# Antibody variable-domain mutants against a Thermotogae HMA domain

The target is a heavy-metal-associated (HMA) domain-containing protein from Thermotogae. The site is a helical face rich in charged residues, bordered by loops and a strand.

Target sequence: MKKVIIIEGMTCDHCVMHVKKELEKLEGVKILSVEIGKAIIEGENLDDNLIKEAVDEAGYEVKEIKENDDEEHHMEHKHHQHEKHHHGHHNKKEGHSGNCCH

Starting antibody Fv: VH: QVQLQQSGGGLVQPGGSMKIFCAASGFKFSPYAFDWVRQSPEKGLEWVAEILGKANSHETYYAESVKGRFTITRDDSKSRMSLQMNSLRAEDTGIYYCSGEIRKESYWGQGTTVTVSS VL: DIQLTQTPLSLPVSLGDQASISCRSSQSLLNKKQGIFIHWYLQKPGQSPKLLIYKGSKRASGVPDRFSGSGSGTDFTLKISSVEAEDLGVYFCSQTFQLPTFGGGTKLEIK

Structure prediction before any mutation:
Amino acid sequence: MKKVIIIEGMTCDHCVMHVKKELEKLEGVKILSVEIGKAIIEGENLDDNLIKEAVDEAGYEVKEIKENDDEEHHMEHKHHQHEKHHHGHHNKKEGHSGNCCH
Amino acid sequence: QVQLQQSGGGLVQPGGSMKIFCAASGFKFSPYAFDWVRQSPEKGLEWVAEILGKANSHETYYAESVKGRFTITRDDSKSRMSLQMNSLRAEDTGIYYCSGEIRKESYWGQGTTVTVSS
Amino acid sequence: DIQLTQTPLSLPVSLGDQASISCRSSQSLLNKKQGIFIHWYLQKPGQSPKLLIYKGSKRASGVPDRFSGSGSGTDFTLKISSVEAEDLGVYFCSQTFQLPTFGGGTKLEIK
Repeated sequence: MKKVIIIEGMTCDHCVMHVKKELEKLEGVKILSVEIGKAIIEGENLDDNLIKEAVDEAGYEVKEIKENDDEEHHMEHKHHQHEKHHHGHHNKKEGHSGNCCH
Repeated sequence: QVQLQQSGGGLVQPGGSMKIFCAASGFKFSPYAFDWVRQSPEKGLEWVAEILGKANSHETYYAESVKGRFTITRDDSKSRMSLQMNSLRAEDTGIYYCSGEIRKESYWGQGTTVTVSS
Repeated sequence: DIQLTQTPLSLPVSLGDQASISCRSSQSLLNKKQGIFIHWYLQKPGQSPKLLIYKGSKRASGVPDRFSGSGSGTDFTLKISSVEAEDLGVYFCSQTFQLPTFGGGTKLEIK
């Protein structure tokens, strides 16, 4: 099962490392990608509350958790304006054991 | 009971190589990140390298002072982390500690002395 | 690199005294929305460092409540309300806001 995590408060490249370090502590998780504002993870029985706790420990806030599928795309040439992702970057929150710097 | 047990170390000439080890027990090794930190009278405590857990494909990070000369690796099947140190310099002399955060607790190995001297 | 400057370098005390150790960073360790990434360790003679305080003020497991951490921005303090014999050793602050760095240490010793 794949989950897409929209994260507020990430503003630097080292924020990515903080999120990676806290998310990897989740049982049975595989980290597919982490970028500013978004993490994509995969695993069995991933608990949304534990995901929120991990991101909070990294110093940031989860805005939304979605189950991702391959159907998230839209054709812009048809005048359809379905954007599949939120642009929800906000200020960082307190974290533990992470790096957030250059 | 979580333990980090270190081995290796000793005397090596400048320009030489050495490998040191950190063996873990009392917990599932693969999910956790681990670090090397060294200590000397001249520079105090210095972070050296970090290796992330299985979920992050063992991604590695290095202090600028050791990048290109040191390689951190892990073998999850043996619950063991290693630091290969090449092109050693006198300023690499010190006590090397492995450390990690396991279930929200910080653990450190007992330390391994590396002496780089001609 | 963030440099951490500890004061004093040596702190002689009598048992039961209060003790206060300062750690100053070369640049702010906070922005408005990030957590406090300052931590405190104790190294007793012949031992490896042990975590006492993390995230500025949180006590590690098993650490007595006579230890407290505070501060923000560039100025951080570790306080011991009543020094006991087992508290003797060298105290280090560290930061993980950027690549980790450590203070130079403060030796707590009996007068």

All structures and outcomes here come from a computational model and remain untested by experiment. H: and L: mark the antibody's heavy and light chains, numbered sequentially; unprefixed residues belong to the target. Each mutant is compared with the parent sequence, the best design so far, which stays the same unless stated.

## 1. CDR-L2 and CDR-L3

L:p.Lys55Leu/L:p.Thr96Asn is predicted to bind more weakly. Leucine cannot keep the L:Lys55 salt bridge to Glu57. L:Asn96 rests against His18, which threonine only grazes, and makes a backbone hydrogen bond to it as the binder shifts. The lost charge pair may outweigh this gain.

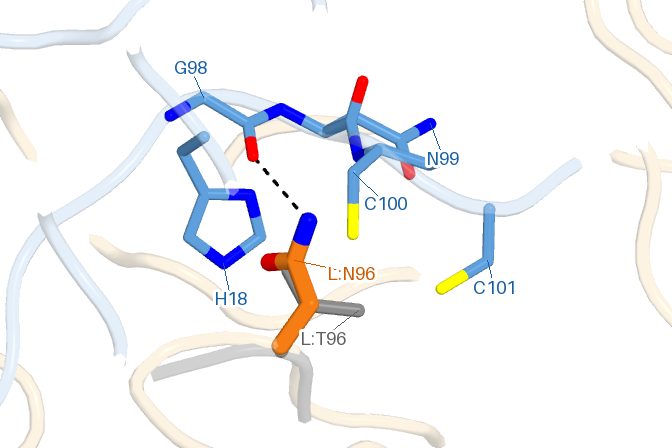
L:p.Thr96Asn near His18 and Cys100, with the old binder overlaid on the new pose (old side chain gray, new orange, target residues blue). Throughout, dashed lines are the polar contacts of just the one model drawn; a bond that most other predictions lack is treated as absent in the text.

## 2. CDR-L1 and CDR-L3

L:p.Phe37Ser/L:p.Thr96Ser ranks about level with the parent sequence. Removing the L:Phe37 ring ends its packing against His18, while L:Ser96 gains a backbone hydrogen bond to that histidine in a shifted pose. One contact may compensate for the other.

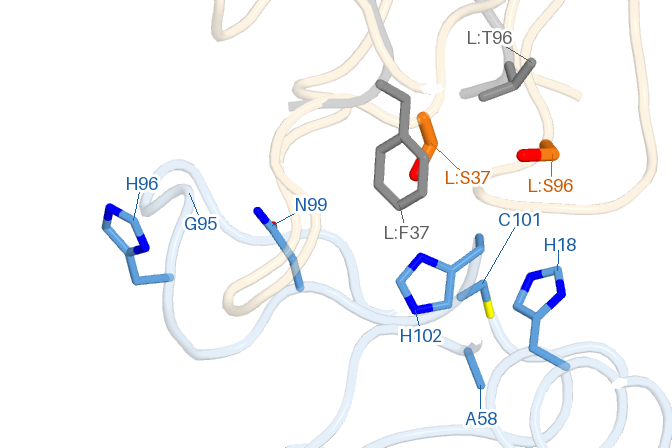
L:p.Phe37Ser/L:p.Thr96Ser with His18, Ala58 and Cys101.

## 3. CDR-H2 and CDR-L2

H:p.Ala55Phe/L:p.Lys55Leu ranks much worse, and the model cannot place the antibody reliably. H:Ala55 normally nestles against Glu24 and Val29, its backbone hydrogen-bonded to that of Ile31. A phenyl ring may crowd this close approach, and the lysine that pairs with Glu57 is also gone.

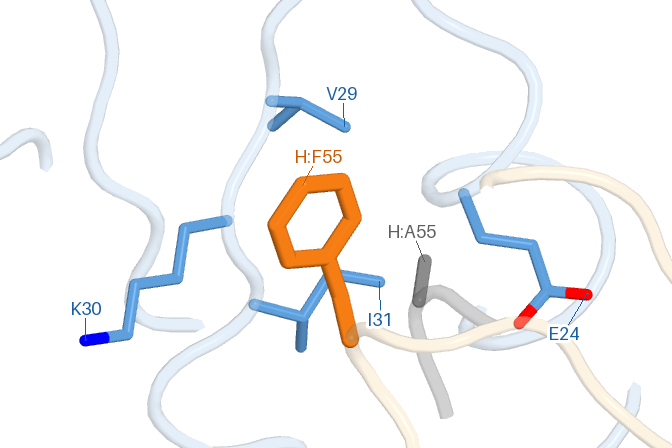
H:p.Ala55Phe with Glu24, Val29 and Ile31.

## 4. CDR-H2

H:p.Gly53Lys/H:p.Ala55Val is predicted to be very harmful, leaving no dependable binding arrangement. In the parent sequence, the H:Gly53 backbone hydrogen-bonds to Glu24, beside H:Ala55. Both changes add bulk where the main chain meets the target, which may outweigh any attraction between lysine and glutamate.

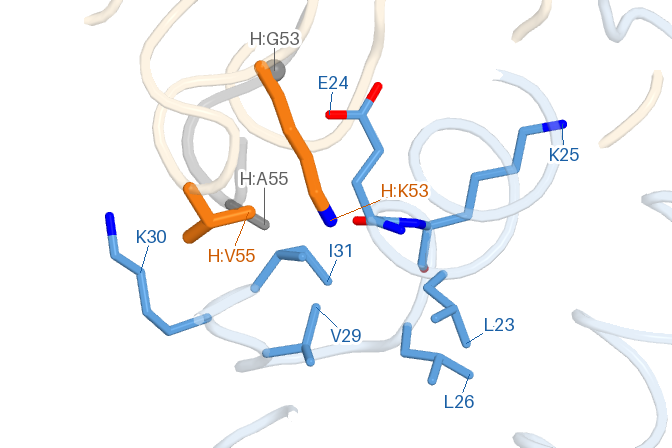
H:p.Gly53Lys/H:p.Ala55Val overlaid on the parent pose, near Glu24, Lys25 and Val29.

## 5. CDR-H2 and CDR-L3

H:p.Glu50Tyr/L:p.Phe97Arg ranks worse. H:Tyr50 lies against Met17 and Lys21 and hydrogen-bonds to the latter, but cannot reproduce glutamate's salt bridge to it. L:Arg97 meets Cys101 and His102 in the tail that phenylalanine only brushes. The binder moves and L:Phe37 leaves His18, so either change could be responsible.

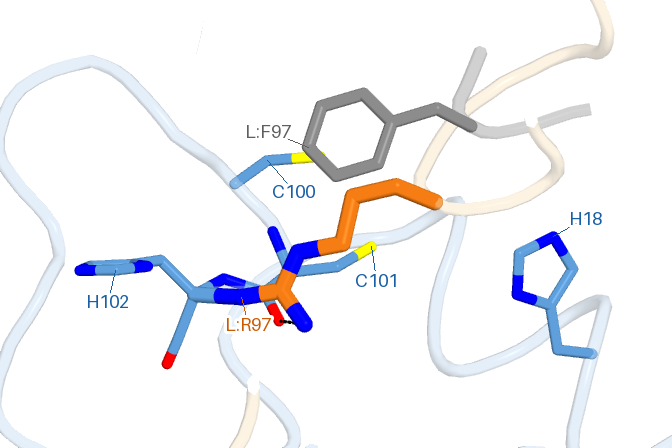
L:p.Phe97Arg with His18, Cys101 and His102.

## 6. CDR-L1 and CDR-L3

L:p.Lys33Met/L:p.Leu99Phe is predicted to bind more tightly and becomes the parent sequence. Whereas lysine merely skims Gly59, L:Met33 settles against Glu8, Gly9 and Glu61. L:Phe99 reaches His14 and Met17, where leucine has no lasting contact. The pose adjusts, bringing L:Phe97 against Cys100. Added nonpolar packing plausibly helps, though neither change is tested alone.

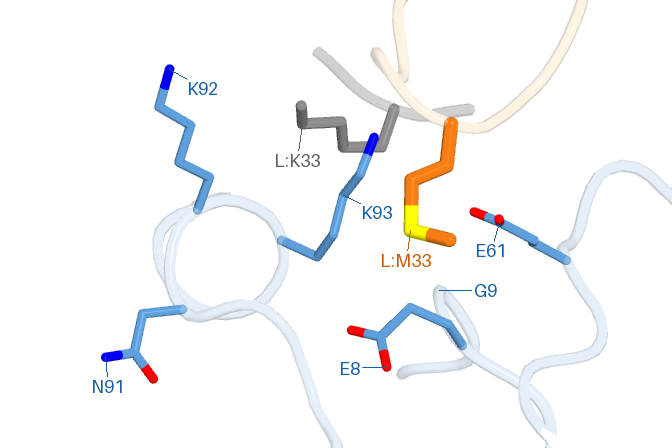
L:p.Lys33Met with Glu8, Gly9 and Glu61.

## 7. CDR-H2 and CDR-L3

H:p.Ala55Leu/L:p.Phe97Tyr ranks far below the new parent sequence. H:Leu55 still touches Glu24 and Val29 but loses both packing and backbone pairing with Ile31. L:Tyr97 hydrogen-bonds to the Cys101 backbone, giving up phenylalanine's Cys100 contact and backbone bond to His18. In the shifted pose, L:Gln98 also leaves His14; new heavy-chain contacts with Met17, Lys21 and Lys25 apparently cannot compensate.

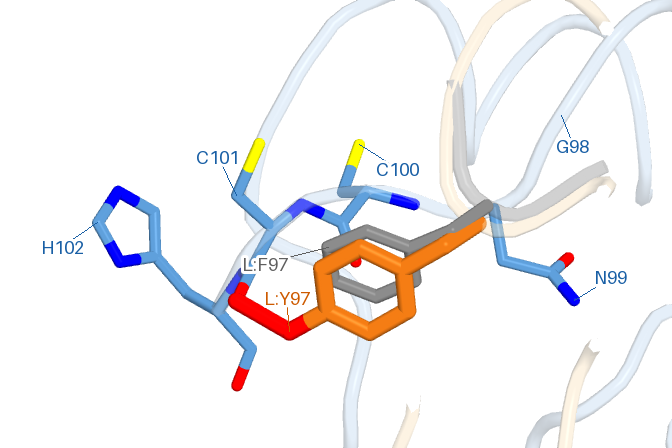
L:p.Phe97Tyr near Cys100 and Cys101, with the old binder overlaid on the new pose.

## 8. CDR-H2 and CDR-L1

H:p.Gly53Arg/L:p.Gln34Val is predicted to bind much more weakly, and its placement is uncertain. L:Gln34 has no persistent target contact to lose. Suspicion therefore falls on H:Arg53, another long side chain where glycine brings its backbone up to Glu24.

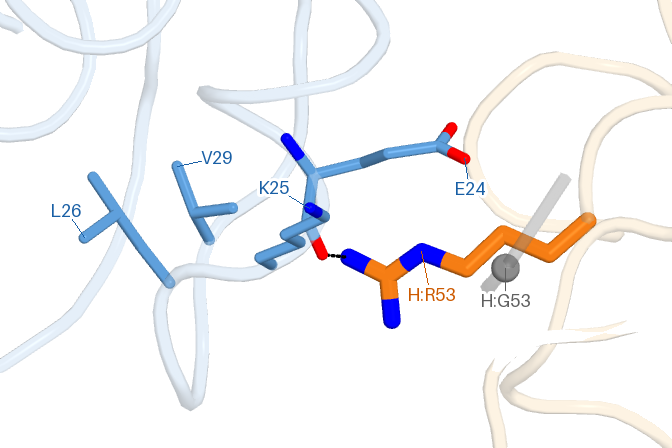
H:p.Gly53Arg with Glu24, Lys25 and Val29.

## 9. CDR-H2 and CDR-H3

H:p.Leu52Arg/H:p.Glu101Ile ranks much worse and yields no trustworthy complex. Arginine puts a positive charge where H:Leu52 lies against Lys21. Isoleucine removes the H:Glu101 salt bridge to Lys25, although it also removes an acid close to Glu22 and Glu57. Both changes plausibly suit the target's lysines poorly.

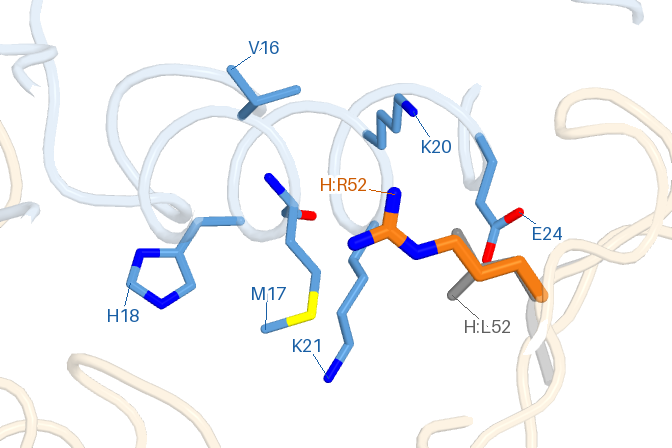
H:p.Leu52Arg overlaid on the parent pose, near Met17, Lys20 and Lys21.

## 10. CDR-H2 and CDR-L3

H:p.Ala55Val/L:p.Phe99Ala is predicted to be harmless. H:Val55 keeps the packing against Glu24, Val29 and Ile31, without the backbone pairing. L:Ala99 trades ring contacts with His14 and Met17 for a backbone hydrogen bond to His14. As the binder shifts, H:Glu50 packs less on Lys21, while other heavy-chain residues meet Met17, Lys21 and Lys25. Valine's tolerance here suggests that H:Lys53 is the main liability in mutant 4.

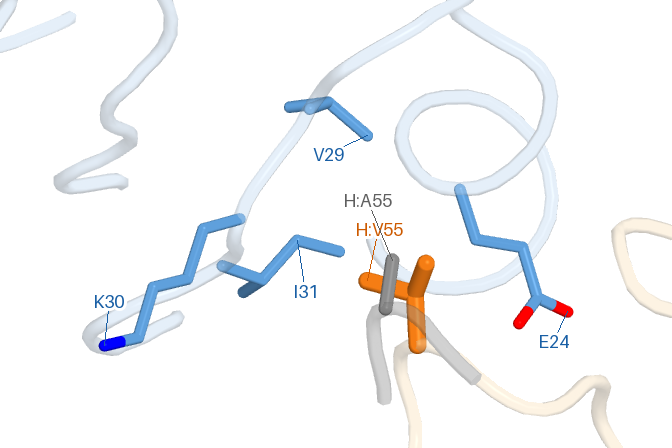
H:p.Ala55Val with Glu24, Val29 and Ile31.

## 11. CDR-L1

L:p.Gln34Leu/L:p.Phe37His is predicted to be harmful. Neither glutamine nor leucine at L:34 engages the target consistently, and L:His37 rests on His18 as phenylalanine does. The contacts leave this decline unexplained.

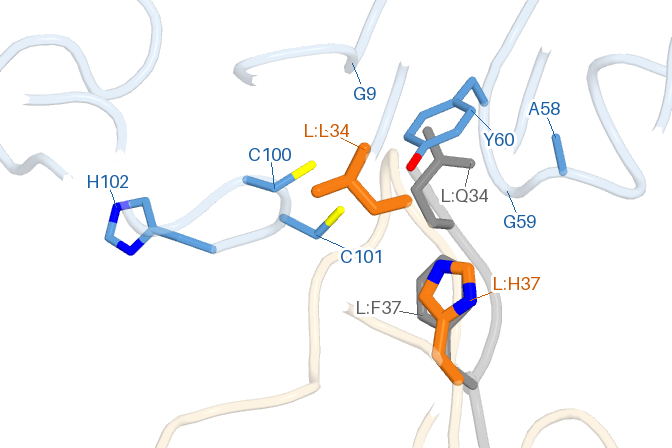
L:p.Gln34Leu/L:p.Phe37His with Ala58, Gly59 and Tyr60.

## 12. CDR-H1 and CDR-H2

H:p.Pro31Arg/H:p.Ser57Asp is predicted to be helpful and is carried forward as the parent sequence. Proline hardly reaches Glu24, whereas H:Arg31 extends along Lys25 and Glu27 and hydrogen-bonds to the Lys25 backbone. H:Tyr32, H:Ala33 and H:Leu52 gain packing on Lys25, Lys21 and Lys20, respectively. H:Asp57, like serine, makes no stable contact, so arginine is the likelier contributor, although it is not isolated.

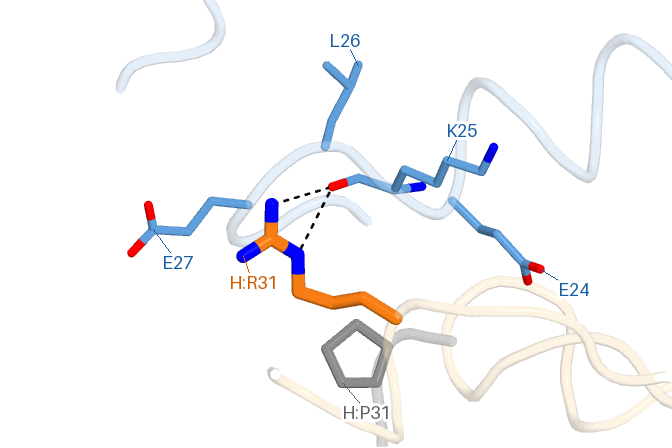
H:p.Pro31Arg with Glu24, Lys25 and Glu27.

## 13. CDR-H1 and CDR-L3

H:p.Tyr32Leu/L:p.Phe97Tyr is predicted to bind far more weakly. H:Leu32 retains tyrosine's contact with Lys25, but neighbouring H:Arg31 loses its hold on that residue. L:Tyr97 only brushes His14 and Cys101, forfeiting the His18 hydrogen bond and the cysteine packing. Both mutants with this tyrosine fare badly, hinting that its hydroxyl is poorly accommodated.

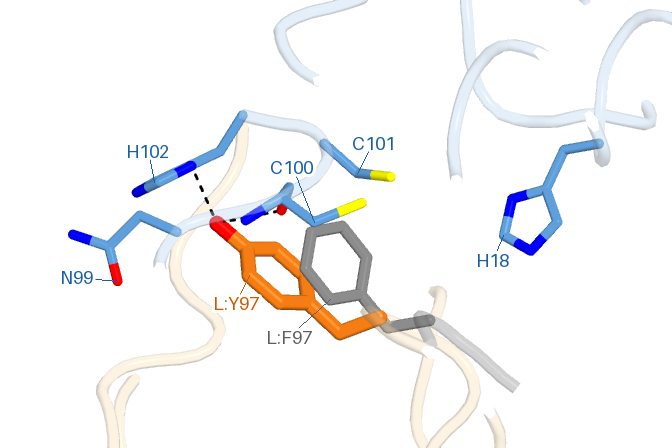
L:p.Phe97Tyr with His18, Cys100 and Cys101.

## 14. CDR-H2 and CDR-L3

H:p.Gly53Arg/L:p.Phe97Gly ranks much worse, with no credible docking arrangement. Arginine again replaces the glycine beside Glu24, while L:Gly97 lacks the ring that lies against Cys100 and Cys101. Crowding, lost packing or both could be responsible.

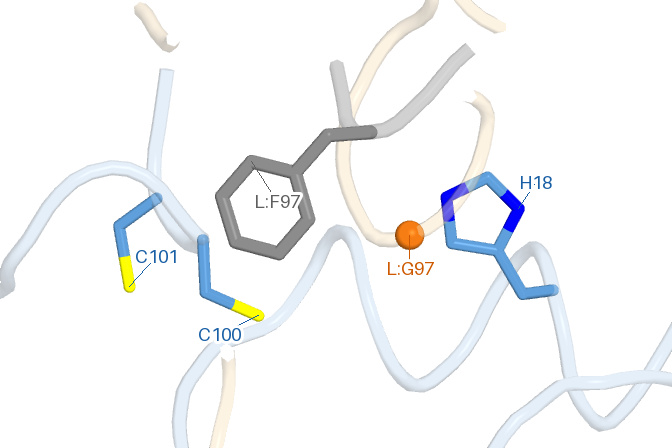
L:p.Phe97Gly with His18, Cys100 and Cys101.

## 15. CDR-L1 and CDR-L3

L:p.Lys32Ala/L:p.Gln98Ala leaves the ranking essentially unchanged. Position L:32 has no regular target partner before or after, and L:Ala98 preserves glutamine's contact with His14, suggesting that neither long side chain is needed. Elsewhere, H:Asp57 forms a salt bridge with Lys30, without evident net benefit.

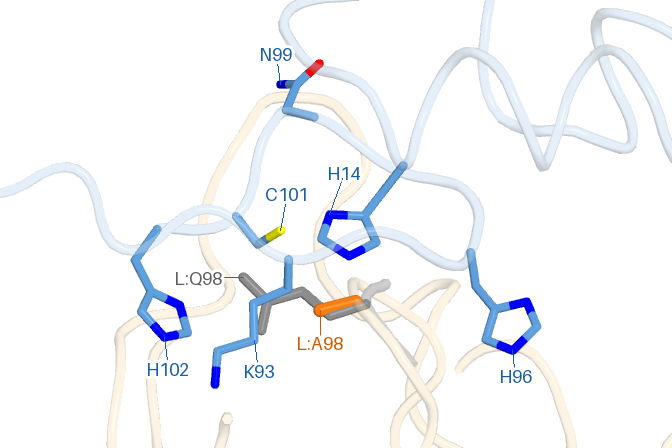
L:p.Gln98Ala with His14, Asn99 and Cys101.

## 16. CDR-H2 and CDR-L3

H:p.Leu52Met/L:p.Pro100Gln is predicted to be neutral. H:Met52 keeps leucine's packing on Lys20 and Lys21 and adds Met17 as the pose shifts. Position L:100 makes no sustained contact as either residue. An uncharged, nonpolar side chain at H:52 appears to suit the hydrocarbon stems of these lysines.

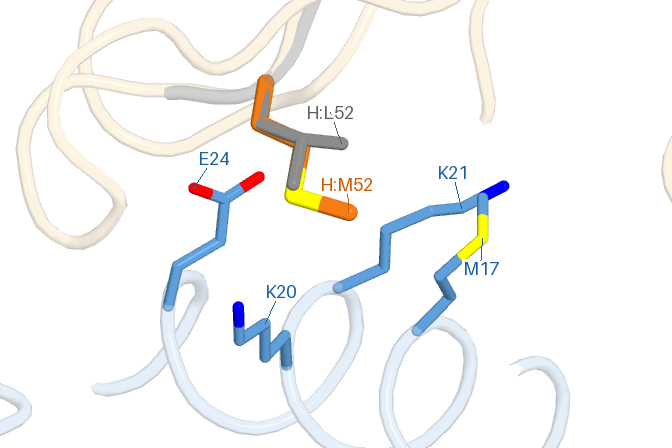
H:p.Leu52Met near Met17, Lys20 and Lys21, with the old binder overlaid on the new pose.

## The resulting design

Mutant 12 is the best overall. It carries H:p.Pro31Arg/H:p.Ser57Asp/L:p.Lys33Met/L:p.Leu99Phe, ranks better than the starting antibody and has a confidently predicted interface, in which L:Met33 now lies against Gly59 and Tyr60.

Final sequence: VH: QVQLQQSGGGLVQPGGSMKIFCAASGFKFSRYAFDWVRQSPEKGLEWVAEILGKANDHETYYAESVKGRFTITRDDSKSRMSLQMNSLRAEDTGIYYCSGEIRKESYWGQGTTVTVSS VL: DIQLTQTPLSLPVSLGDQASISCRSSQSLLNKMQGIFIHWYLQKPGQSPKLLIYKGSKRASGVPDRFSGSGSGTDFTLKISSVEAEDLGVYFCSQTFQFPTFGGGTKLEIK

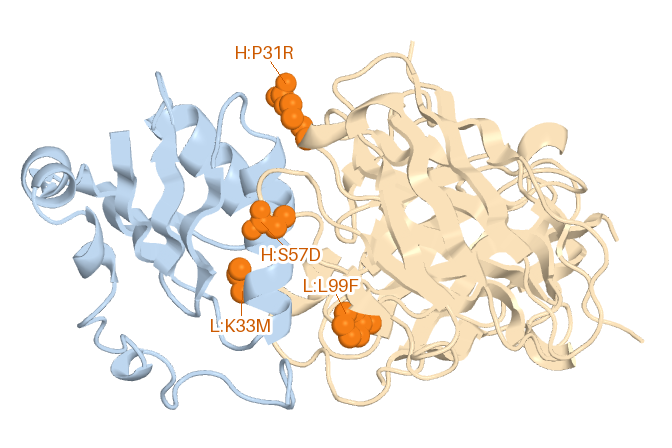
The whole final complex, with the target pale blue, the binder pale orange and side chains that differ from the start as orange spheres.

## What the predictions favor

Because every mutant pairs two changes, these preferences are inferences. The predictions favor a compact CDR-H2 against Glu24, Val29 and Ile31: glycine at H:53 and alanine, or possibly valine, at H:55. Nearby, H:Asn56 hydrogen-bonds to Glu24 and the Lys20 backbone.

Charge pairing is favored along the helices, with H:Glu59, H:Glu50 and H:Glu101 meeting Lys20, Lys21 and Lys25, and L:Lys55 meeting Glu57. Leucine or methionine at H:52 covers the lysine stems, while arginine at H:31 and tyrosine at H:32 engage Lys25.

On the light chain, the model prefers phenylalanine at L:97, against Cys100 and Cys101, with its backbone bonded to His18. Methionine at L:33 and phenylalanine at L:99 help as a pair, although one mutant dispenses with the L:99 ring at no net cost. Positions L:32, L:98 and L:100 appear permissive.

The changes to avoid, on these predictions, are long basic residues at H:52 or H:53, leucine or phenylalanine at H:55, replacement of L:Phe97 even by tyrosine, and removal of the salt bridges to Lys21, Lys25 or Glu57.